Q: Which surface of the target does this binder cover?

A: It covers a strand edge and neighboring loops on a dinitrogenase iron-molybdenum cofactor biosynthesis domain-containing protein from Pseudomonadota. All structures and outcomes here are computed, not measured, so real binding may differ.

Q: The target sequence is: MKIAVTSQNFRTVTAHAGKTRRFLIFDISCPCSPREVDRLDLGKEMSFHEFRGSLHPIDGVAALITGGAGEGFRVRMAQRGIELIVTGETDPVQAVIDYTQGIVKPALPHDEHEHRH

The starting 75-residue minibinder is: MSARARRLERVYRENPRNFFETIGKLLRSNPGVLQRNFGMSRRDLRRFRRLIRRYRRGELSAEAVFRAMLRVLSQ

Modelled complex:
């Protein structure tokens, strides 16, 4: 089973899932010890903000973990069979461990107040 | 042409610039996606891997590789 993490710097869990083109890919065959098995560093046209194709390098992951996602992104991931996890955890390995344990830490505060919700 | 070959052609036409990189990454990290989406056997996956390697080495043009992939899926 593969889990993706949005990570523009390849070091931390980053937000803006629809604009990201960089992902860490973890294998969780051993849930207690996630193993990074790949990194995706894609062209800008492969971010979901721009991408509209039917086949993407992220396809086949069970879940995508991110620090934040734009409107409608969760629906697009669900249409691809990918569960979206929005977390406040910033360490990618810990975020994957949290996922295997069914734990989702609240997302960190940011400019969400400008949403006018 | 088979249904699965027509599906591959549709994927190619959606994004020809990124097609071979996308296929290559899936062959390496998530080949089950190709098996489910295109009904590919393990033998089909091996044939795609060989075609991607020849493309990267410049031994075949993009068009030749794509046509060969369609032939694999038209069996």

How does the binder mutant Asn15Val/Phe38Leu affect affinity?

A: Loop residue Asn15 grazes target Met46 and Phe51, while Phe38 in helix 3 rests on target Leu55. Predicted affinity falls sharply. Val15 settles against Met46 and Phe51, but Leu38 hardly reaches Leu55. Lost aromatic packing may contribute, though neither mutation is isolated.

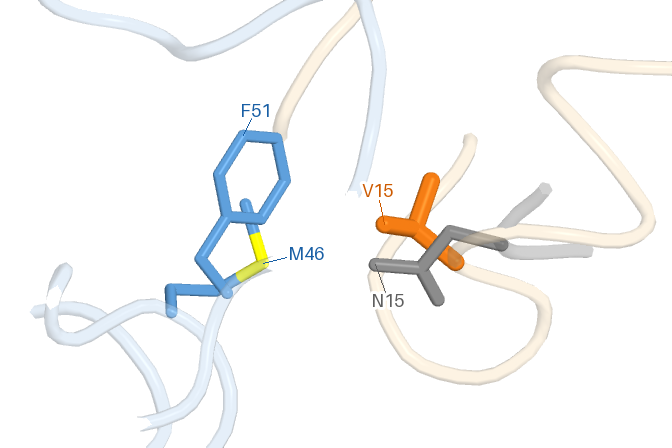
Asn15Val beside target Met46 and Phe51, with the old side chain gray, the new one orange and target residues blue. Each close-up shows one of several predicted models, with close polar atoms joined by dashes; the text goes by what most predictions agree on, which may be fewer bonds.

Q: My budget covers only mutants that improve binding. Does Asn15Trp/Asn18Lys qualify?

A: Asn15 makes only light contact, while Asn18 in helix 2 hydrogen-bonds to target Glu45 and touches target Met46. The mutant doesn't qualify; predicted binding drops steeply. No reliable bound arrangement emerges, so contacts cannot explain why.

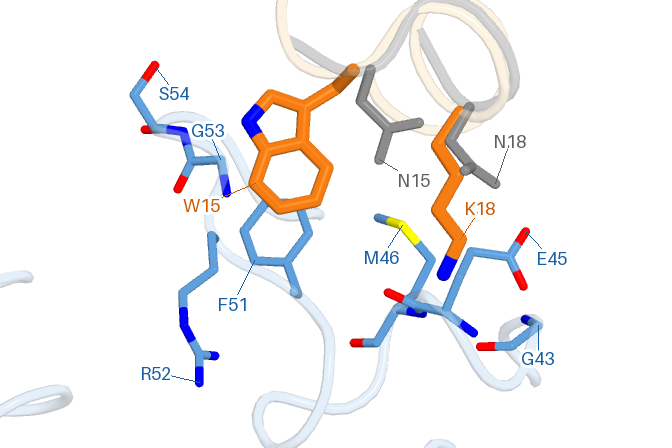
Asn15Trp/Asn18Lys overlaid on the parent pose, near target Glu45, Met46 and Phe51.

Q: Does Ile23Glu/Arg36Lys make the binder stick better?

A: Ile23 in helix 2 brushes target Leu55, and Arg36 in helix 3 brushes target Gly60. No, modelled binding is much worse, and the binder's placement is uncertain. A charge near nonpolar Leu55 may be costly.

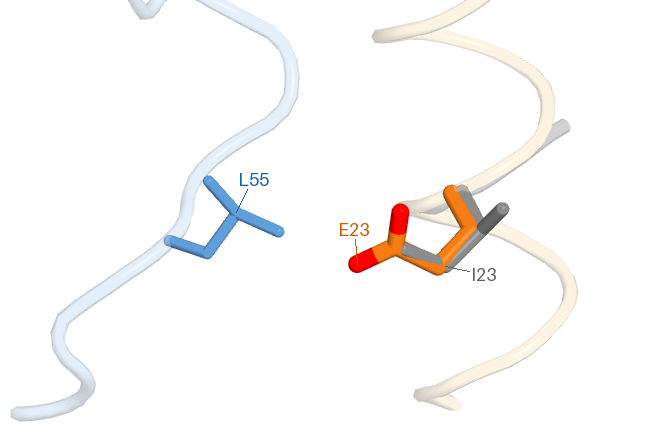
Ile23Glu overlaid on the parent pose, near target Leu55.

Q: Evaluate the effect of Arg28Lys/Phe38His on affinity.

A: Arg28 in helix 2 forms a salt bridge with target Asp38, and Phe38 covers target Leu55. Expected affinity decreases greatly, with no dependable pose. Lysine's shorter reach or histidine's polarity could be responsible.

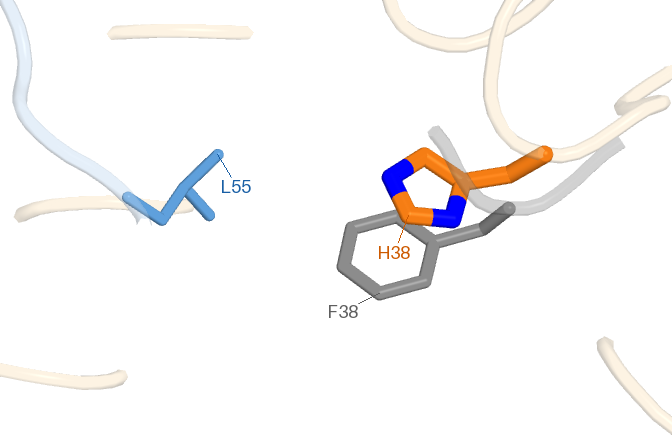
Phe38His overlaid on the parent pose, near target Leu55.

Q: Does Glu14Asp/Phe38Ile earn a place in the budget?

A: Glu14 in helix 1 hydrogen-bonds to the backbone and side chain of target Ser54, next to Phe38's partner Leu55. It doesn't; predicted binding goes far down, and the pose is unresolved. Aspartate may be too short for those bonds, or branched isoleucine may fit poorly.

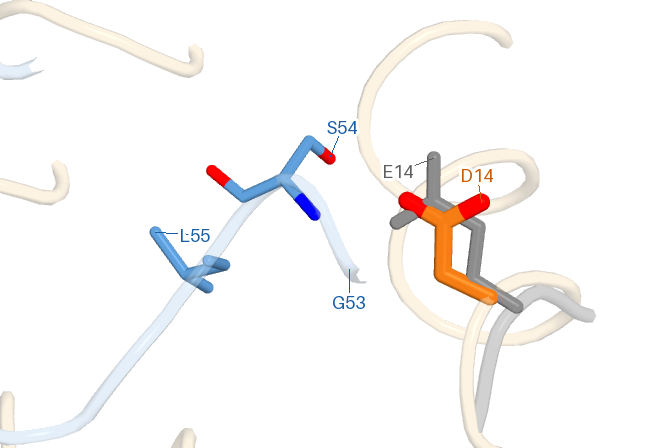
Glu14Asp overlaid on the parent pose, near target Gly53, Ser54 and Leu55.

Q: Would Thr22Met give a tighter hold?

A: Thr22 in helix 2 nestles against target Leu55, His56 and Pro57. No, computed binding is much worse. Methionine keeps Leu55 and Pro57 but loses His56, suggesting that this spot suits a compact side chain.

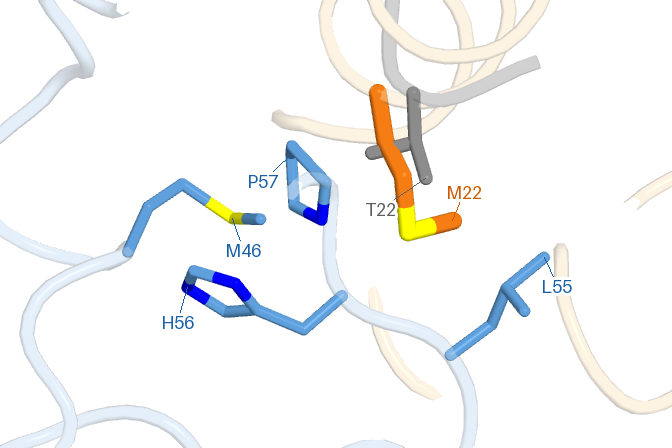
Thr22Met among target Met46, Leu55, His56 and Pro57.

Q: What does Lys25Ile do to affinity?

A: Lys25 in helix 2 lies across target Leu40, Leu42 and Pro57. Predicted affinity increases greatly, and this mutant becomes the parent sequence. Ile25 touches just Leu40 and Pro57, and binder Asn30 loses its hydrogen bond to target Asp59's backbone. The gain probably comes from covering a hydrophobic patch without bringing a charge along.

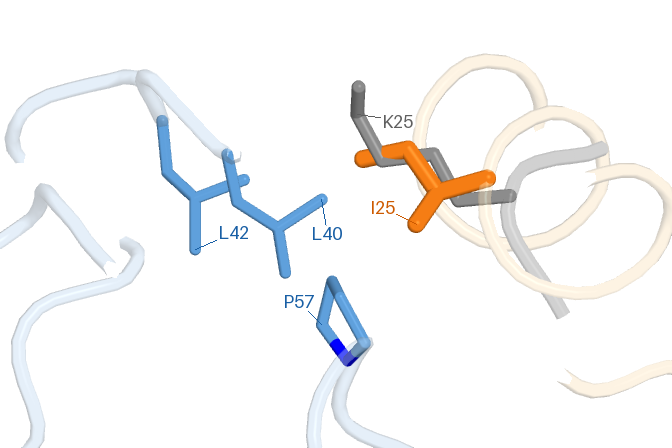
Lys25Ile beside target Leu40, Leu42 and Pro57.

Q: On that parent, does Leu26Glu qualify as an improvement?

A: Leu26 in helix 2 sits against target Leu55 and Pro57. It doesn't; expected binding falls heavily, with no trustworthy pose. Burying a carboxylate against these nonpolar residues is probably unfavorable.

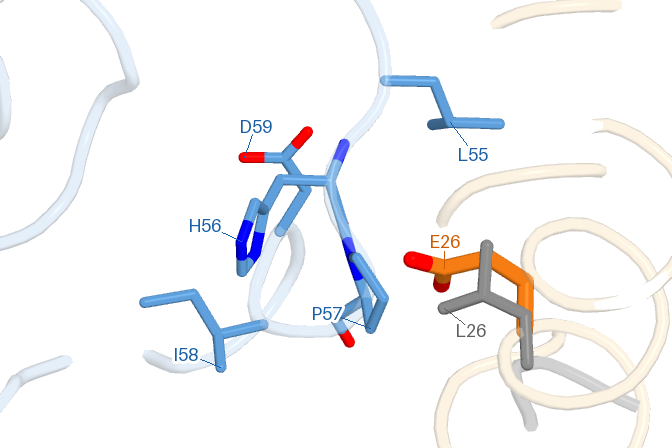
Leu26Glu near target Leu55, Pro57 and Asp59.

Q: Does Leu26Val/Val72Ala stick better?

A: Leu26 has those same partners, while Val72 in helix 5 has no lasting target contact. No, predicted binding stays roughly where it was, so the parent stands. Val26 only skims the target loop, Ala72 remains unengaged, and binder Phe38 loses target Leu55. Binder Asn30 regains its bond to target Asp59, perhaps compensating.

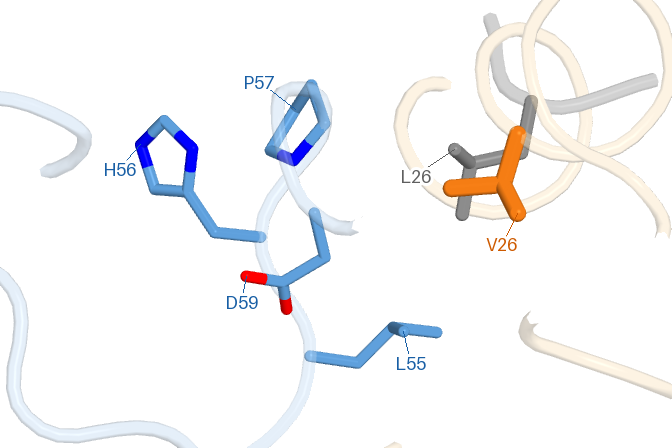
Leu26Val beside target Leu55, His56 and Pro57.

Q: Evaluate Glu14Arg/Phe38Tyr.

A: Glu14 bonds to target Ser54, and Phe38 leans on target Leu55. Modelled affinity decreases sharply. The binder cannot be placed reliably, and this pair alone doesn't show which mutation is responsible.

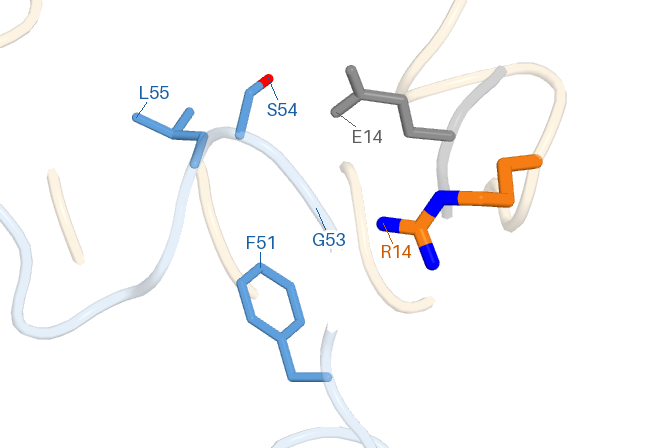
Glu14Arg overlaid on the parent pose, near target Phe51, Ser54 and Leu55.

Q: Is Phe38Tyr alone worth funding?

A: It adds a hydroxyl to the ring covering target Leu55. It isn't; predicted binding is flat, and the parent stays. Tyr38 only brushes Leu55, while binder Asn30 picks up target Lys2. This tolerance points to Glu14Arg as the main problem in the previous pair.

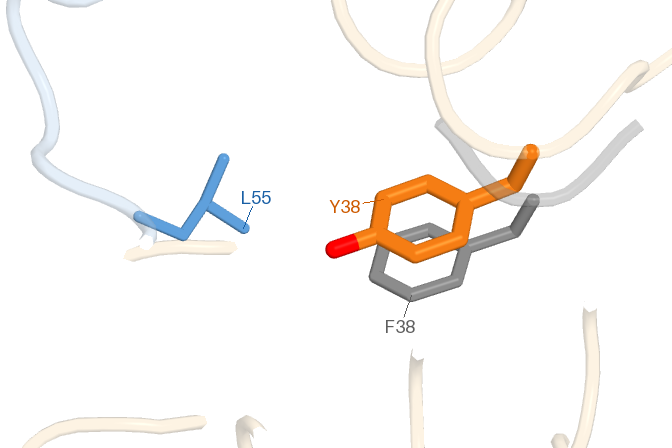
Phe38Tyr beside target Leu55.

Q: Does Ile25Glu help the binder hold on?

A: Ile25 covers target Leu40 and Pro57. No, it makes predicted binding worse. Glu25 retains both contacts but brings its negative charge close to target Asp38, so repulsion probably adds to the loss of hydrophobic character.

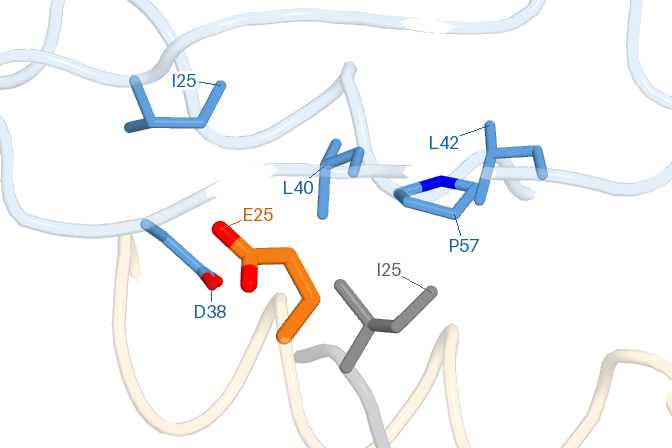
Binder Ile25Glu near target Asp38, Leu40, Leu42 and Pro57.

Q: How does affinity respond to Glu14Tyr/Asn37Lys?

A: Glu14 bonds to target Ser54, while Asn37 in helix 3 has no steady target partner. Computed affinity increases, and both mutations join the parent sequence. Tyr14 lies along target Phe51, Arg52 and Gly53 and hydrogen-bonds to Arg52's backbone. Lys37 meets target Ser54 and Leu55, and binder Leu34 now reaches Leu55 too. Broader coverage of this loop may explain the gain, which belongs to the pair.

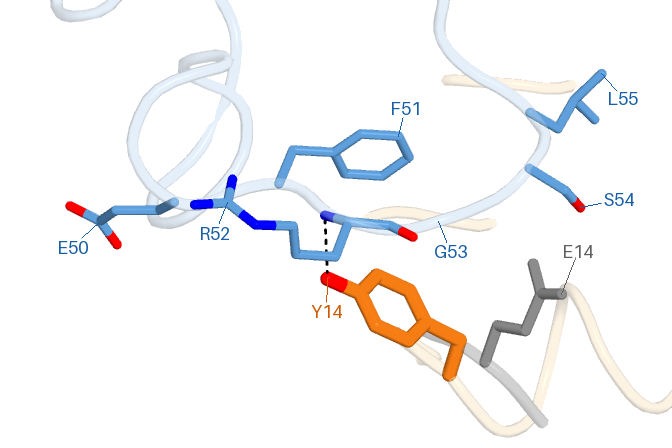
Glu14Tyr beside target Phe51, Arg52, Gly53 and Ser54.

Q: Does Tyr14Thr make the budget?

A: Tyr14 spans target Phe51 through Gly53. It doesn't; predicted binding goes down a long way. Thr14 scarcely reaches Gly53, and binder Leu34 loses target Leu55. The ring's reach and the hydrogen bond appear important in this parent, although Lys37's share of the earlier gain remains unknown.

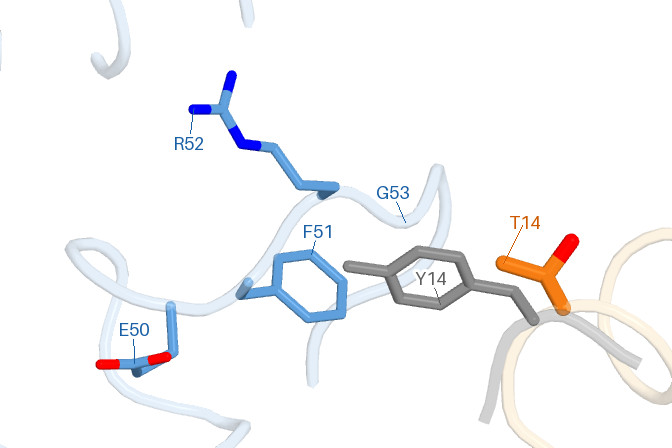
Tyr14Thr near target Phe51, Arg52 and Gly53.

Q: Would Ser29Asn/Asn30Thr stick better?

A: Ser29 in helix 2 bonds through its backbone to target Lys2, and loop residue Asn30 rests on target Gly60. No, expected binding is much worse. Asn29 keeps that bond and adds one to target Asp38. Thr30 touches target Lys2, Gly60 and Val61 and bonds to target Asp59's backbone. However, binder Val11 loses target Leu55, and binder Tyr14 loses target Phe51 and its bond to Arg52. The local gains may shift the binder away from more valuable contacts.

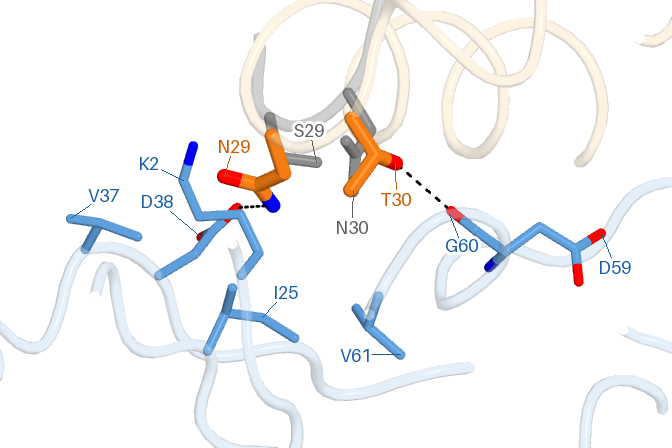
Ser29Asn/Asn30Thr near target Lys2, Asp38, Asp59, Gly60 and Val61.

Q: What is the effect of Leu26Val/Arg28His?

A: Leu26 contacts target Leu55 and Pro57, and Arg28 pairs with target Asp38. Predicted affinity decreases greatly. Both replacements make only glancing contact, the salt bridge disappears, and binder Lys37 and Phe38 lose target Ser54 and Leu55, respectively. Arg28His is the likelier cause, since an earlier parent tolerates Leu26Val, but it is not isolated.

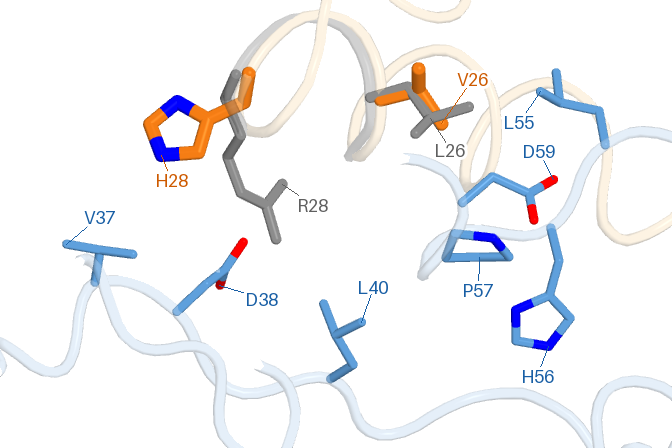
Leu26Val/Arg28His near target Val37, Asp38, Leu55 and Pro57.

Q: Which design is best overall?

A: Glu14Tyr/Lys25Ile/Asn37Lys is predicted to bind far better than the start, with a confidently modelled interface. Its sequence is: MSARARRLERVYRYNPRNFFETIGILLRSNPGVLQRKFGMSRRDLRRFRRLIRRYRRGELSAEAVFRAMLRVLSQ

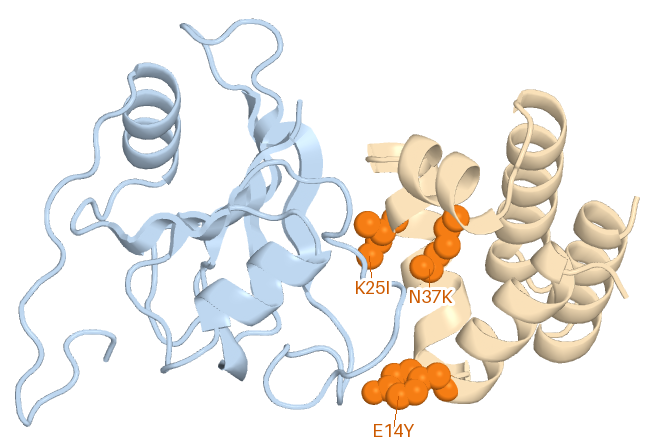
The final complex, with the target pale blue, the binder pale orange and the Glu14Tyr/Lys25Ile/Asn37Lys side chains as orange spheres.

Q: What does this target want from a binder?

A: The predictions favor nonpolar cover for target Leu40, Leu55 and Pro57. On the binder, that means isoleucine at 25, compact threonine at 22 and an aliphatic residue at 26, with Val11, Leu34, Lys37 and Phe38 gathered around target Leu55. Tyrosine is tolerated at 38. They also favor tyrosine at 14, alongside Lys37, to reach target Phe51 through Gly53, and probably arginine at 28 to pair with target Asp38.

They argue against glutamate at binder positions 25 and 26, methionine at 22, and threonine or probably arginine at 14. Extra contacts around binder positions 29 and 30 appear a poor trade when helix 1 gives up contacts with the target loop.